Designing a Minibinder for a Phage Tail Protein

The target is a phage tail protein, possibly a single domain of it: MYKIIISVNNNEEVWTLPHCPPDFPIPQPEQHHETYEGLSRDYRRIGPLGLRHMEWTALLPVHRYPFMPSEASADGWAYVDFFDRWRDKKMPFRLIVLDSKGAARLNMPVTVNSFDVTVRKNGDLEYSIAVTEYRFIT

The starting binder is: SDNRFAVEGLVEAIARGRPRVRFELPVDPDDPDDLAIFIYENGEFRLARDGTISPELQRELTEMVRRLLERRRQ

Folding the sequences together gives this model.
Amino acid sequence: MYKIIISVNNNEEVWTLPHCPPDFPIPQPEQHHETYEGLSRDYRRIGPLGLRHMEWTALLPVHRYPFMPSEASADGWAYVDFFDRWRDKKMPFRLIVLDSKGAARLNMPVTVNSFDVTVRKNGDLEYSIAVTEYRFIT
Amino acid sequence: SDNRFAVEGLVEAIARGRPRVRFELPVDPDDPDDLAIFIYENGEFRLARDGTISPELQRELTEMVRRLLERRRQ
Repeated sequence: MYKIIISVNNNEEVWTLPHCPPDFPIPQPEQHHETYEGLSRDYRRIGPLGLRHMEWTALLPVHRYPFMPSEASADGWAYVDFFDRWRDKKMPFRLIVLDSKGAARLNMPVTVNSFDVTVRKNGDLEYSIAVTEYRFIT
Repeated sequence: SDNRFAVEGLVEAIARGRPRVRFELPVDPDDPDDLAIFIYENGEFRLARDGTISPELQRELTEMVRRLLERRRQ
């Protein structure tokens, strides 16, 4: 089971998400090759790896459950406030995904394309999120 | 009723200033696991998939929201 950590602004806020869905996808980047026409034939230039994209749906409970990491909050609305606040400030997030041994399977800056919240029948929250890898321009 | 917890979450979202709120309710009394997604926006309820709900359900949900919002102010 993976652990998902989201941080912002050089760790000004760091949150461990309370739930990682089963079969959590690790993104595969596209490679952006170019094809161009020569005098007698086409040529292919091997290009750079593109930005990674990923989407998932998971829980933000309003109660504590056994599946939650101990450092995760049972205040699901605090997570919603966190995403809303930093998205409004136009800040990139850092997405970290750890395996059960604590090794990082993913560690990249991201932007949040969409963040949707549904109130479940029992009052717990469910969110759907789409992110795209962010590369700082240097 | 069983809808109370979801409507309490909706009221919390409204209090936090979210302009559009999605929430789940059961749609088949014989199957409590058959849930539909509803949307509350601009003072009106609709189904996310089909867009409309009965006038009776509209009134019921509106009254629940009104009562819960009034309770928060006390």

Every structure and change in binding described here is a computer prediction, not a laboratory observation.

Does Glu12→Arg, in the binder's first helix, do anything to binding at all? Yes, it is predicted to weaken it. Glu12 rests against the target's Trp77. Arginine keeps that contact and adds a salt bridge to the target's Asp75, but the binder's Phe23 loses touch with the target's Val119. The new charge pair may not make up for that lost packing, and we keep the starting sequence as the working design.

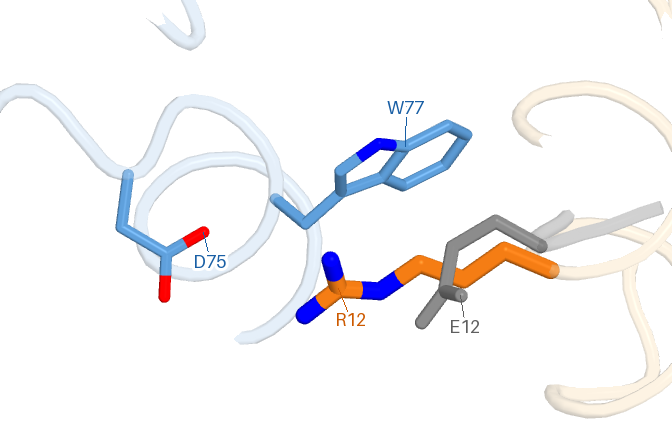
Glu12→Arg beside the target's Asp75 and Trp77, with the old side chain gray, the new one orange and target residues blue. Each close-up shows one of several predicted models, with close polar atoms joined by dashes; only those that persist from model to model count as bonds in the text.

Would Gly9→Asn make this binder worse or better? Much worse, the model predicts. Gly9, in the same helix, only grazes the target's Trp77 and Val119, and with asparagine the binder cannot be placed reliably. Glycine has no side chain, so a likely reading is that the helix passes too close to the target to fit a polar amide here.

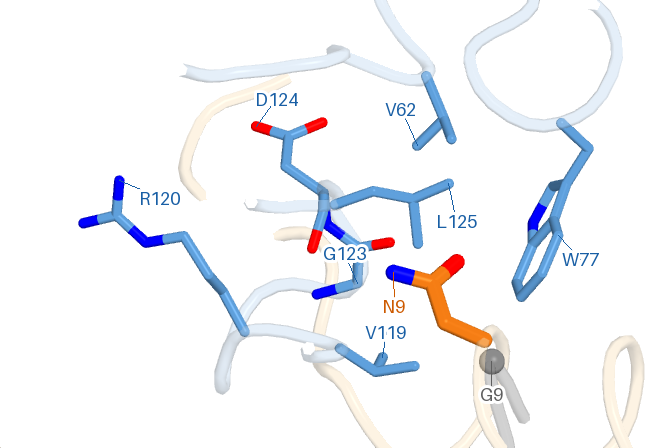
Gly9→Asn, overlaid on the earlier design's pose, near target residues including Trp77 and Val119.

How does Glu12→Val compare with the working design? Its predicted affinity matches closely. Valine leans on the target's Trp77 just as glutamate does, and the binder's Arg18 now reaches that ring too. Position 12 evidently does not need its negative charge, but with no clear gain, Glu12 stays.

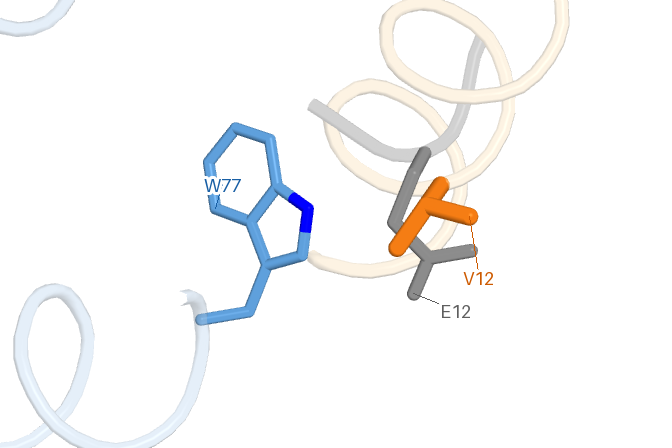
Glu12→Val beside the target's Trp77.

What is the verdict on Arg18→Tyr? Highly detrimental to predicted binding. From the loop after the first helix, Arg18 lies against the target's Val80 and forms a salt bridge with its Asp84. The tyrosine variant has no dependable bound structure. A neutral ring cannot replace that charge pair, which probably helps anchor the loop.

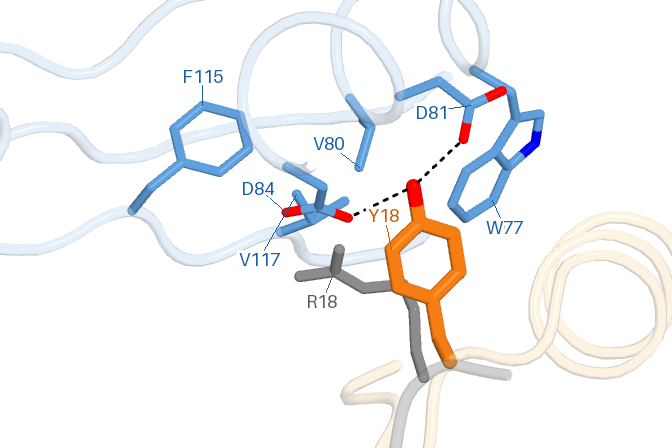
Arg18→Tyr near target residues including Trp77, Val80, Asp81 and Asp84.

Will the target be bound less tightly after Phe5→Pro? No, more tightly, according to the prediction. Both residues touch Asn122 in a target loop, and the binder's Arg18 actually loses its contact with the target's Val80, so the contacts do not explain the gain. Proline restricts the backbone and often suits the start of a helix, which may be its advantage here. Pro5 joins the working design.

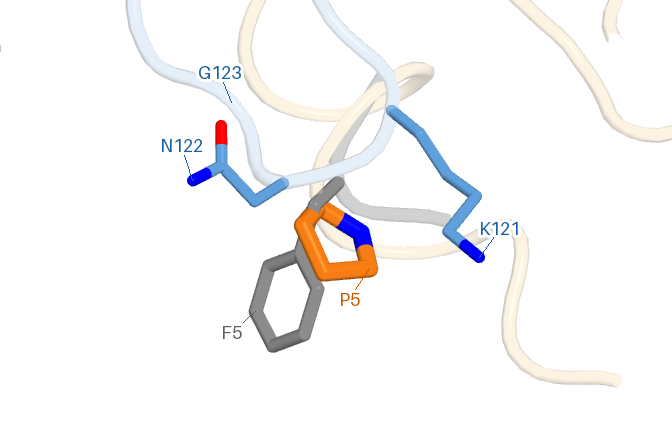
Phe5→Pro beside the target's Lys121, Asn122 and Gly123.

Does Ala13→Gly make any difference? Yes, it strengthens predicted binding. Ala13, in the first helix, presses against the target's Trp77, whereas glycine only brushes it. Meanwhile the binder's Arg18 gains a salt bridge to the target's Asp81. Glycine usually costs a helix some stability, but removing the methyl group may let this one settle more comfortably around the tryptophan. We carry Gly13 forward with Pro5.

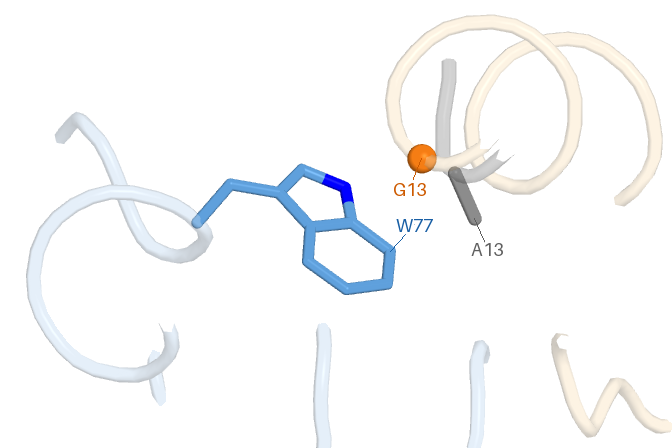
Ala13→Gly beside the target's Trp77.

Suppose we try Glu44→Arg: is binding worse or better? Neither, in the model. Position 44 lies in the binder's third strand, and neither side chain makes lasting contact with the target. That presumably explains why even a reversal of charge matters so little. We keep Glu44.

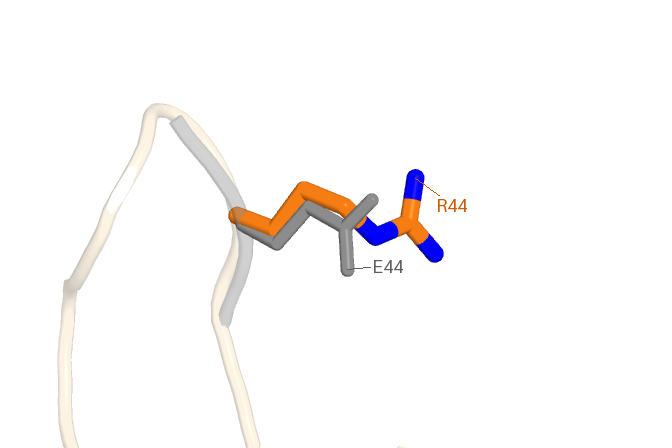
Glu44→Arg, with no target residue close enough to be drawn.

How does Arg22→Trp measure up to the working design? It falls far short in predicted affinity. Arg22 belongs to the binder's first strand, which pairs with a target strand through backbone hydrogen bonding at Val119. The arginine also lies against the target's Thr118 and hydrogen-bonds to it. Tryptophan preserves the pairing and the packing but loses the bond to Thr118, suggesting that covering this threonine is not enough.

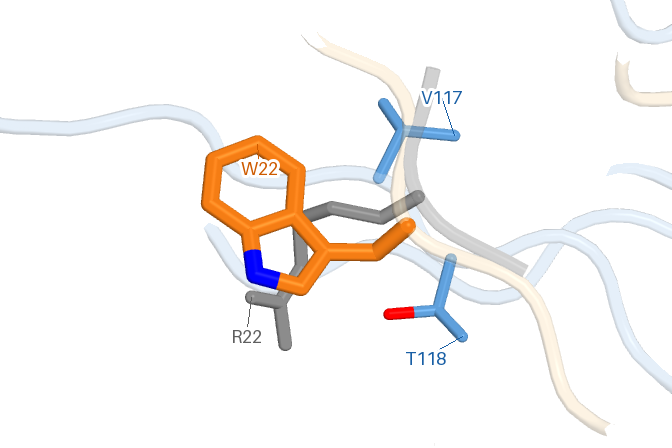
Arg22→Trp beside the target's Val117 and Thr118.

And the verdict on Ala36→Arg? The prediction is strongly unfavorable. Ala36, in the binder's second strand, has no persistent contact with the target, yet with arginine the model finds no trustworthy way to dock the binder. Interface contacts cannot account for this. Perhaps a long, charged side chain disturbs the binder's own fold where a small one fits.

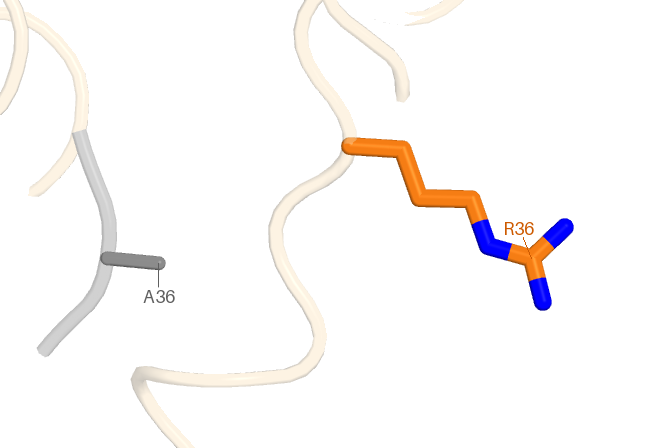
Ala36→Arg, overlaid on the earlier design's pose, with no target residue close enough to be drawn.

Will Pro5→Ile loosen the binder's hold? Yes, the target is expected to be bound less tightly. Isoleucine still meets the target's Asn122, but the neighboring binder residue, Ala6, loses its backbone hydrogen bond to the target's Lys121. The salt bridge from the binder's Arg18 to Asp81 goes too. This fits the idea that proline helps position the start of the helix, and Pro5 stays.

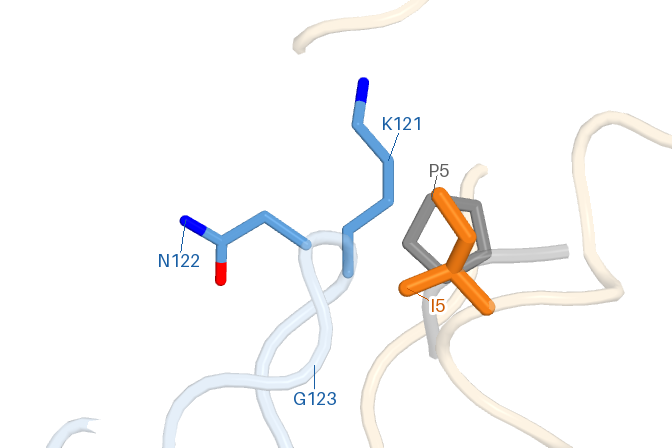
Pro5→Ile beside the target's Lys121, Asn122 and Gly123.

Does Arg22→Ile affect binding at all? Yes, it greatly weakens it in the prediction. Isoleucine generally suits strands, and it keeps both the backbone pairing with the target's Val119 and the contact with Thr118. Like tryptophan, however, it makes no hydrogen bond to Thr118, and the binder's Glu24 also loses its bond to the backbone of the target's Lys121. The loss common to both variants points to arginine's polar tip as the important part.

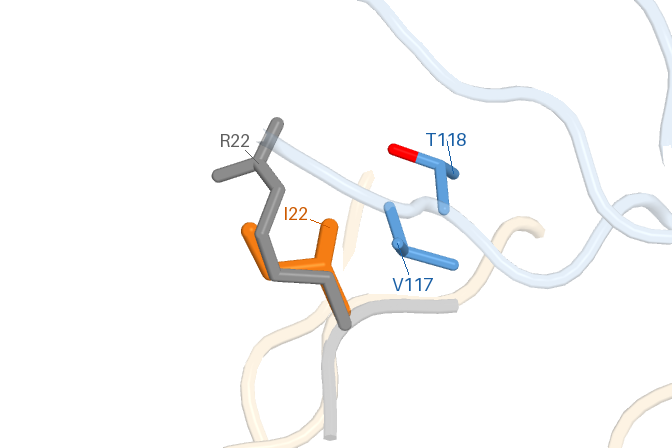
Arg22→Ile beside the target's Val117 and Thr118.

Would Arg16→Tyr leave us with a worse binder or a better one? A far worse one, by the model's reckoning. In the working design, Arg16 reaches from the first helix to lie along the target's Trp77 and form salt bridges with its Asp75 and Asp81. With tyrosine, the binder's placement becomes uncertain. An aromatic ring might sit against tryptophan, but it offers the aspartates no positive charge, which is the likely problem.

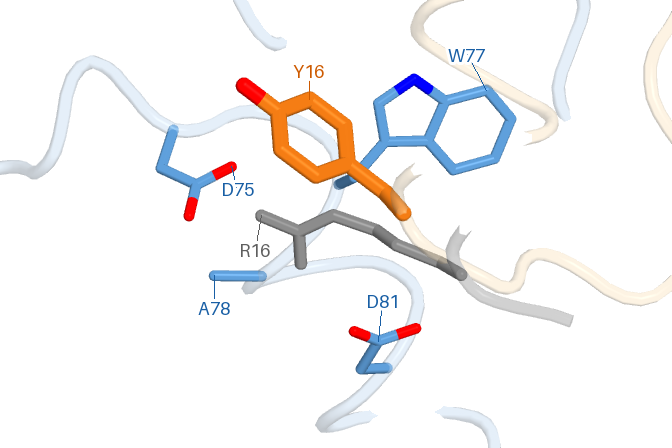
Arg16→Tyr, overlaid on the earlier design's pose, near the target's Asp75, Trp77, Ala78 and Asp81.

Where does Glu24→Leu stand against the working design? Far below it in computed affinity. Glu24, in the first strand, pairs through its backbone with the target's Val119, lies against Arg120 and Lys121, and hydrogen-bonds to the backbone of Lys121. Leucine keeps the pairing and the Arg120 contact, but gives up Lys121 and touches Thr118 instead. The binder's Arg18 also parts from the target's Asp81. A purely hydrocarbon side chain seems a poor partner for this polar, positively charged stretch.

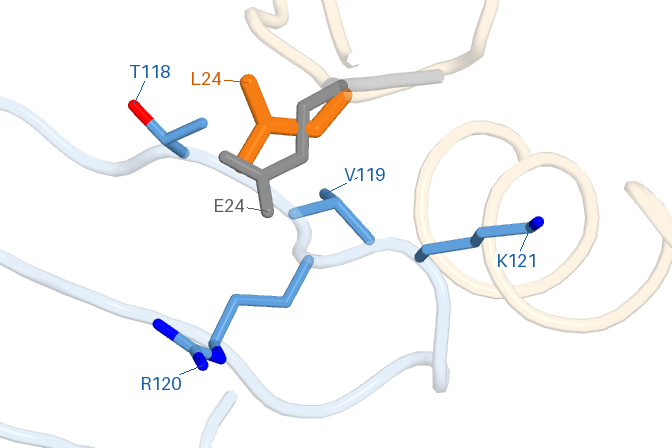
Glu24→Leu beside the target's Thr118, Val119, Arg120 and Lys121.

What is the verdict on Pro5→Ser? Detrimental, the model says. Serine still touches the target's Asn122, and no contact is lost elsewhere, so the contacts leave this result unexplained. Phenylalanine, isoleucine and serine all reach Asn122 and all trail proline, which suggests that backbone shape matters more here than side-chain size or polarity.

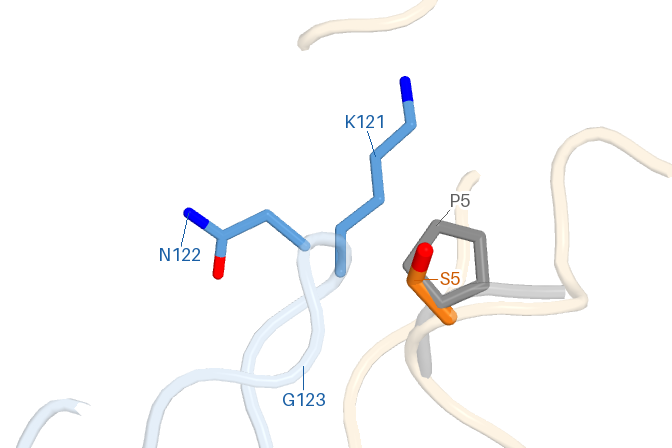
Pro5→Ser beside the target's Lys121, Asn122 and Gly123.

Will the target be held less tightly after Glu24→Asn? Yes, predicted binding is weaker. Asparagine retains the backbone pairing with the target's Val119 and the contact with Arg120, but neither touches Lys121 nor bonds to its backbone. The binder's Arg18 again loses its bridge to Asp81. The drop is smaller than with leucine, so polarity may help, but glutamate's length and charge appear to suit the site best.

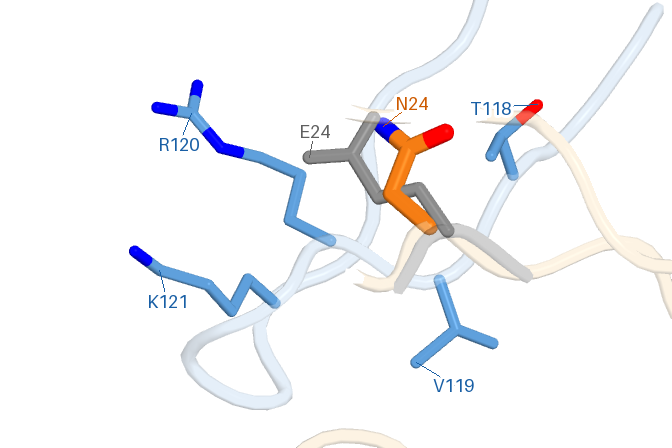
Glu24→Asn beside the target's Thr118, Val119, Arg120 and Lys121.

Does Phe23→Tyr, which adds just a hydroxyl group, do anything to binding? Yes, it is predicted to weaken it sharply. Either ring sits against the target's Val119 from the binder's first strand. With tyrosine, the binder's Arg16 gains a hydrogen bond to the backbone of the target's Trp77, while Arg18 loses its salt bridge to Asp81. That exchange does not readily explain so large a drop. Possibly the hydroxyl is crowded, or buried without a partner. Phe23 stays.

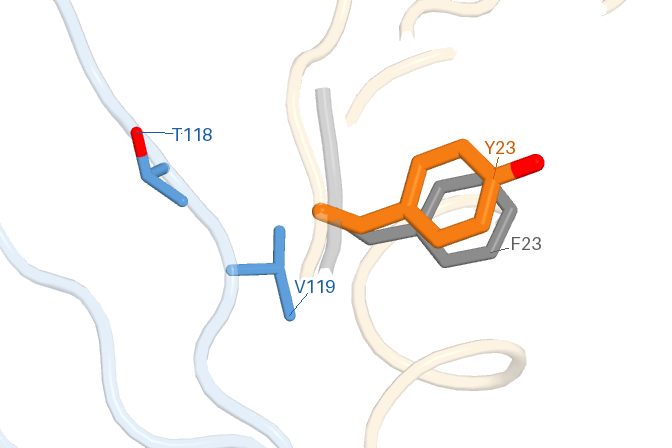
Phe23→Tyr beside the target's Thr118 and Val119.

The best design overall carries Phe5→Pro and Ala13→Gly. It is predicted to bind far better than the starting design, with a confidently modelled interface. Its sequence is: SDNRPAVEGLVEGIARGRPRVRFELPVDPDDPDDLAIFIYENGEFRLARDGTISPELQRELTEMVRRLLERRRQ

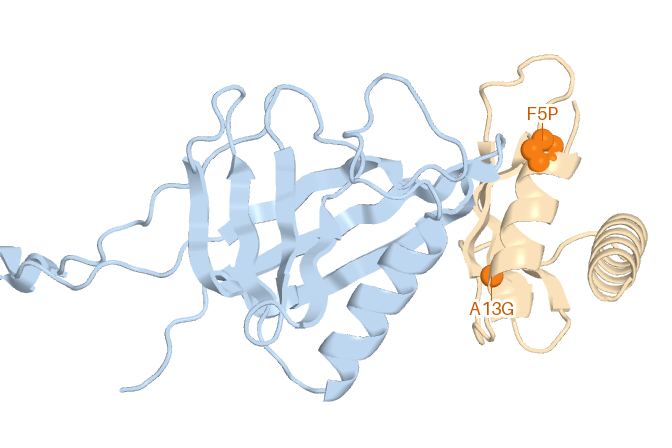
The final complex, with the target pale blue, the binder pale orange and the side chains that differ from the start shown as orange spheres.

So what does this target want from a binder? Around its Trp77, the predictions favor a helix that leaves room, with glycine at binder positions 9 and 13. Gly9 hydrogen-bonds to the tryptophan through its backbone, while Glu12, Arg16, Arg18 and Val21 gather around the ring. Position 12 accepts glutamate or valine but does worse with arginine. Positions 16 and 18 favor arginine, which can both lie against Trp77 and pair with the acidic patch of Asp75, Asp81 and Asp84.

Along the target's Thr118 to Lys121, the predictions favor a paired strand with Arg22 bonding to Thr118, a nonpolar Phe23 against Val119, and Glu24 reaching Lys121. The binder's Ala6, Pro32 and Leu35 also meet that lysine, and proline is the preferred residue at position 5, beside the target's Asn122.

The predictions argue against trading these charged side chains for neutral ones, adding bulk at position 9 or a hydroxyl at 23, and placing arginine at 36, even though that position makes no steady contact with the target.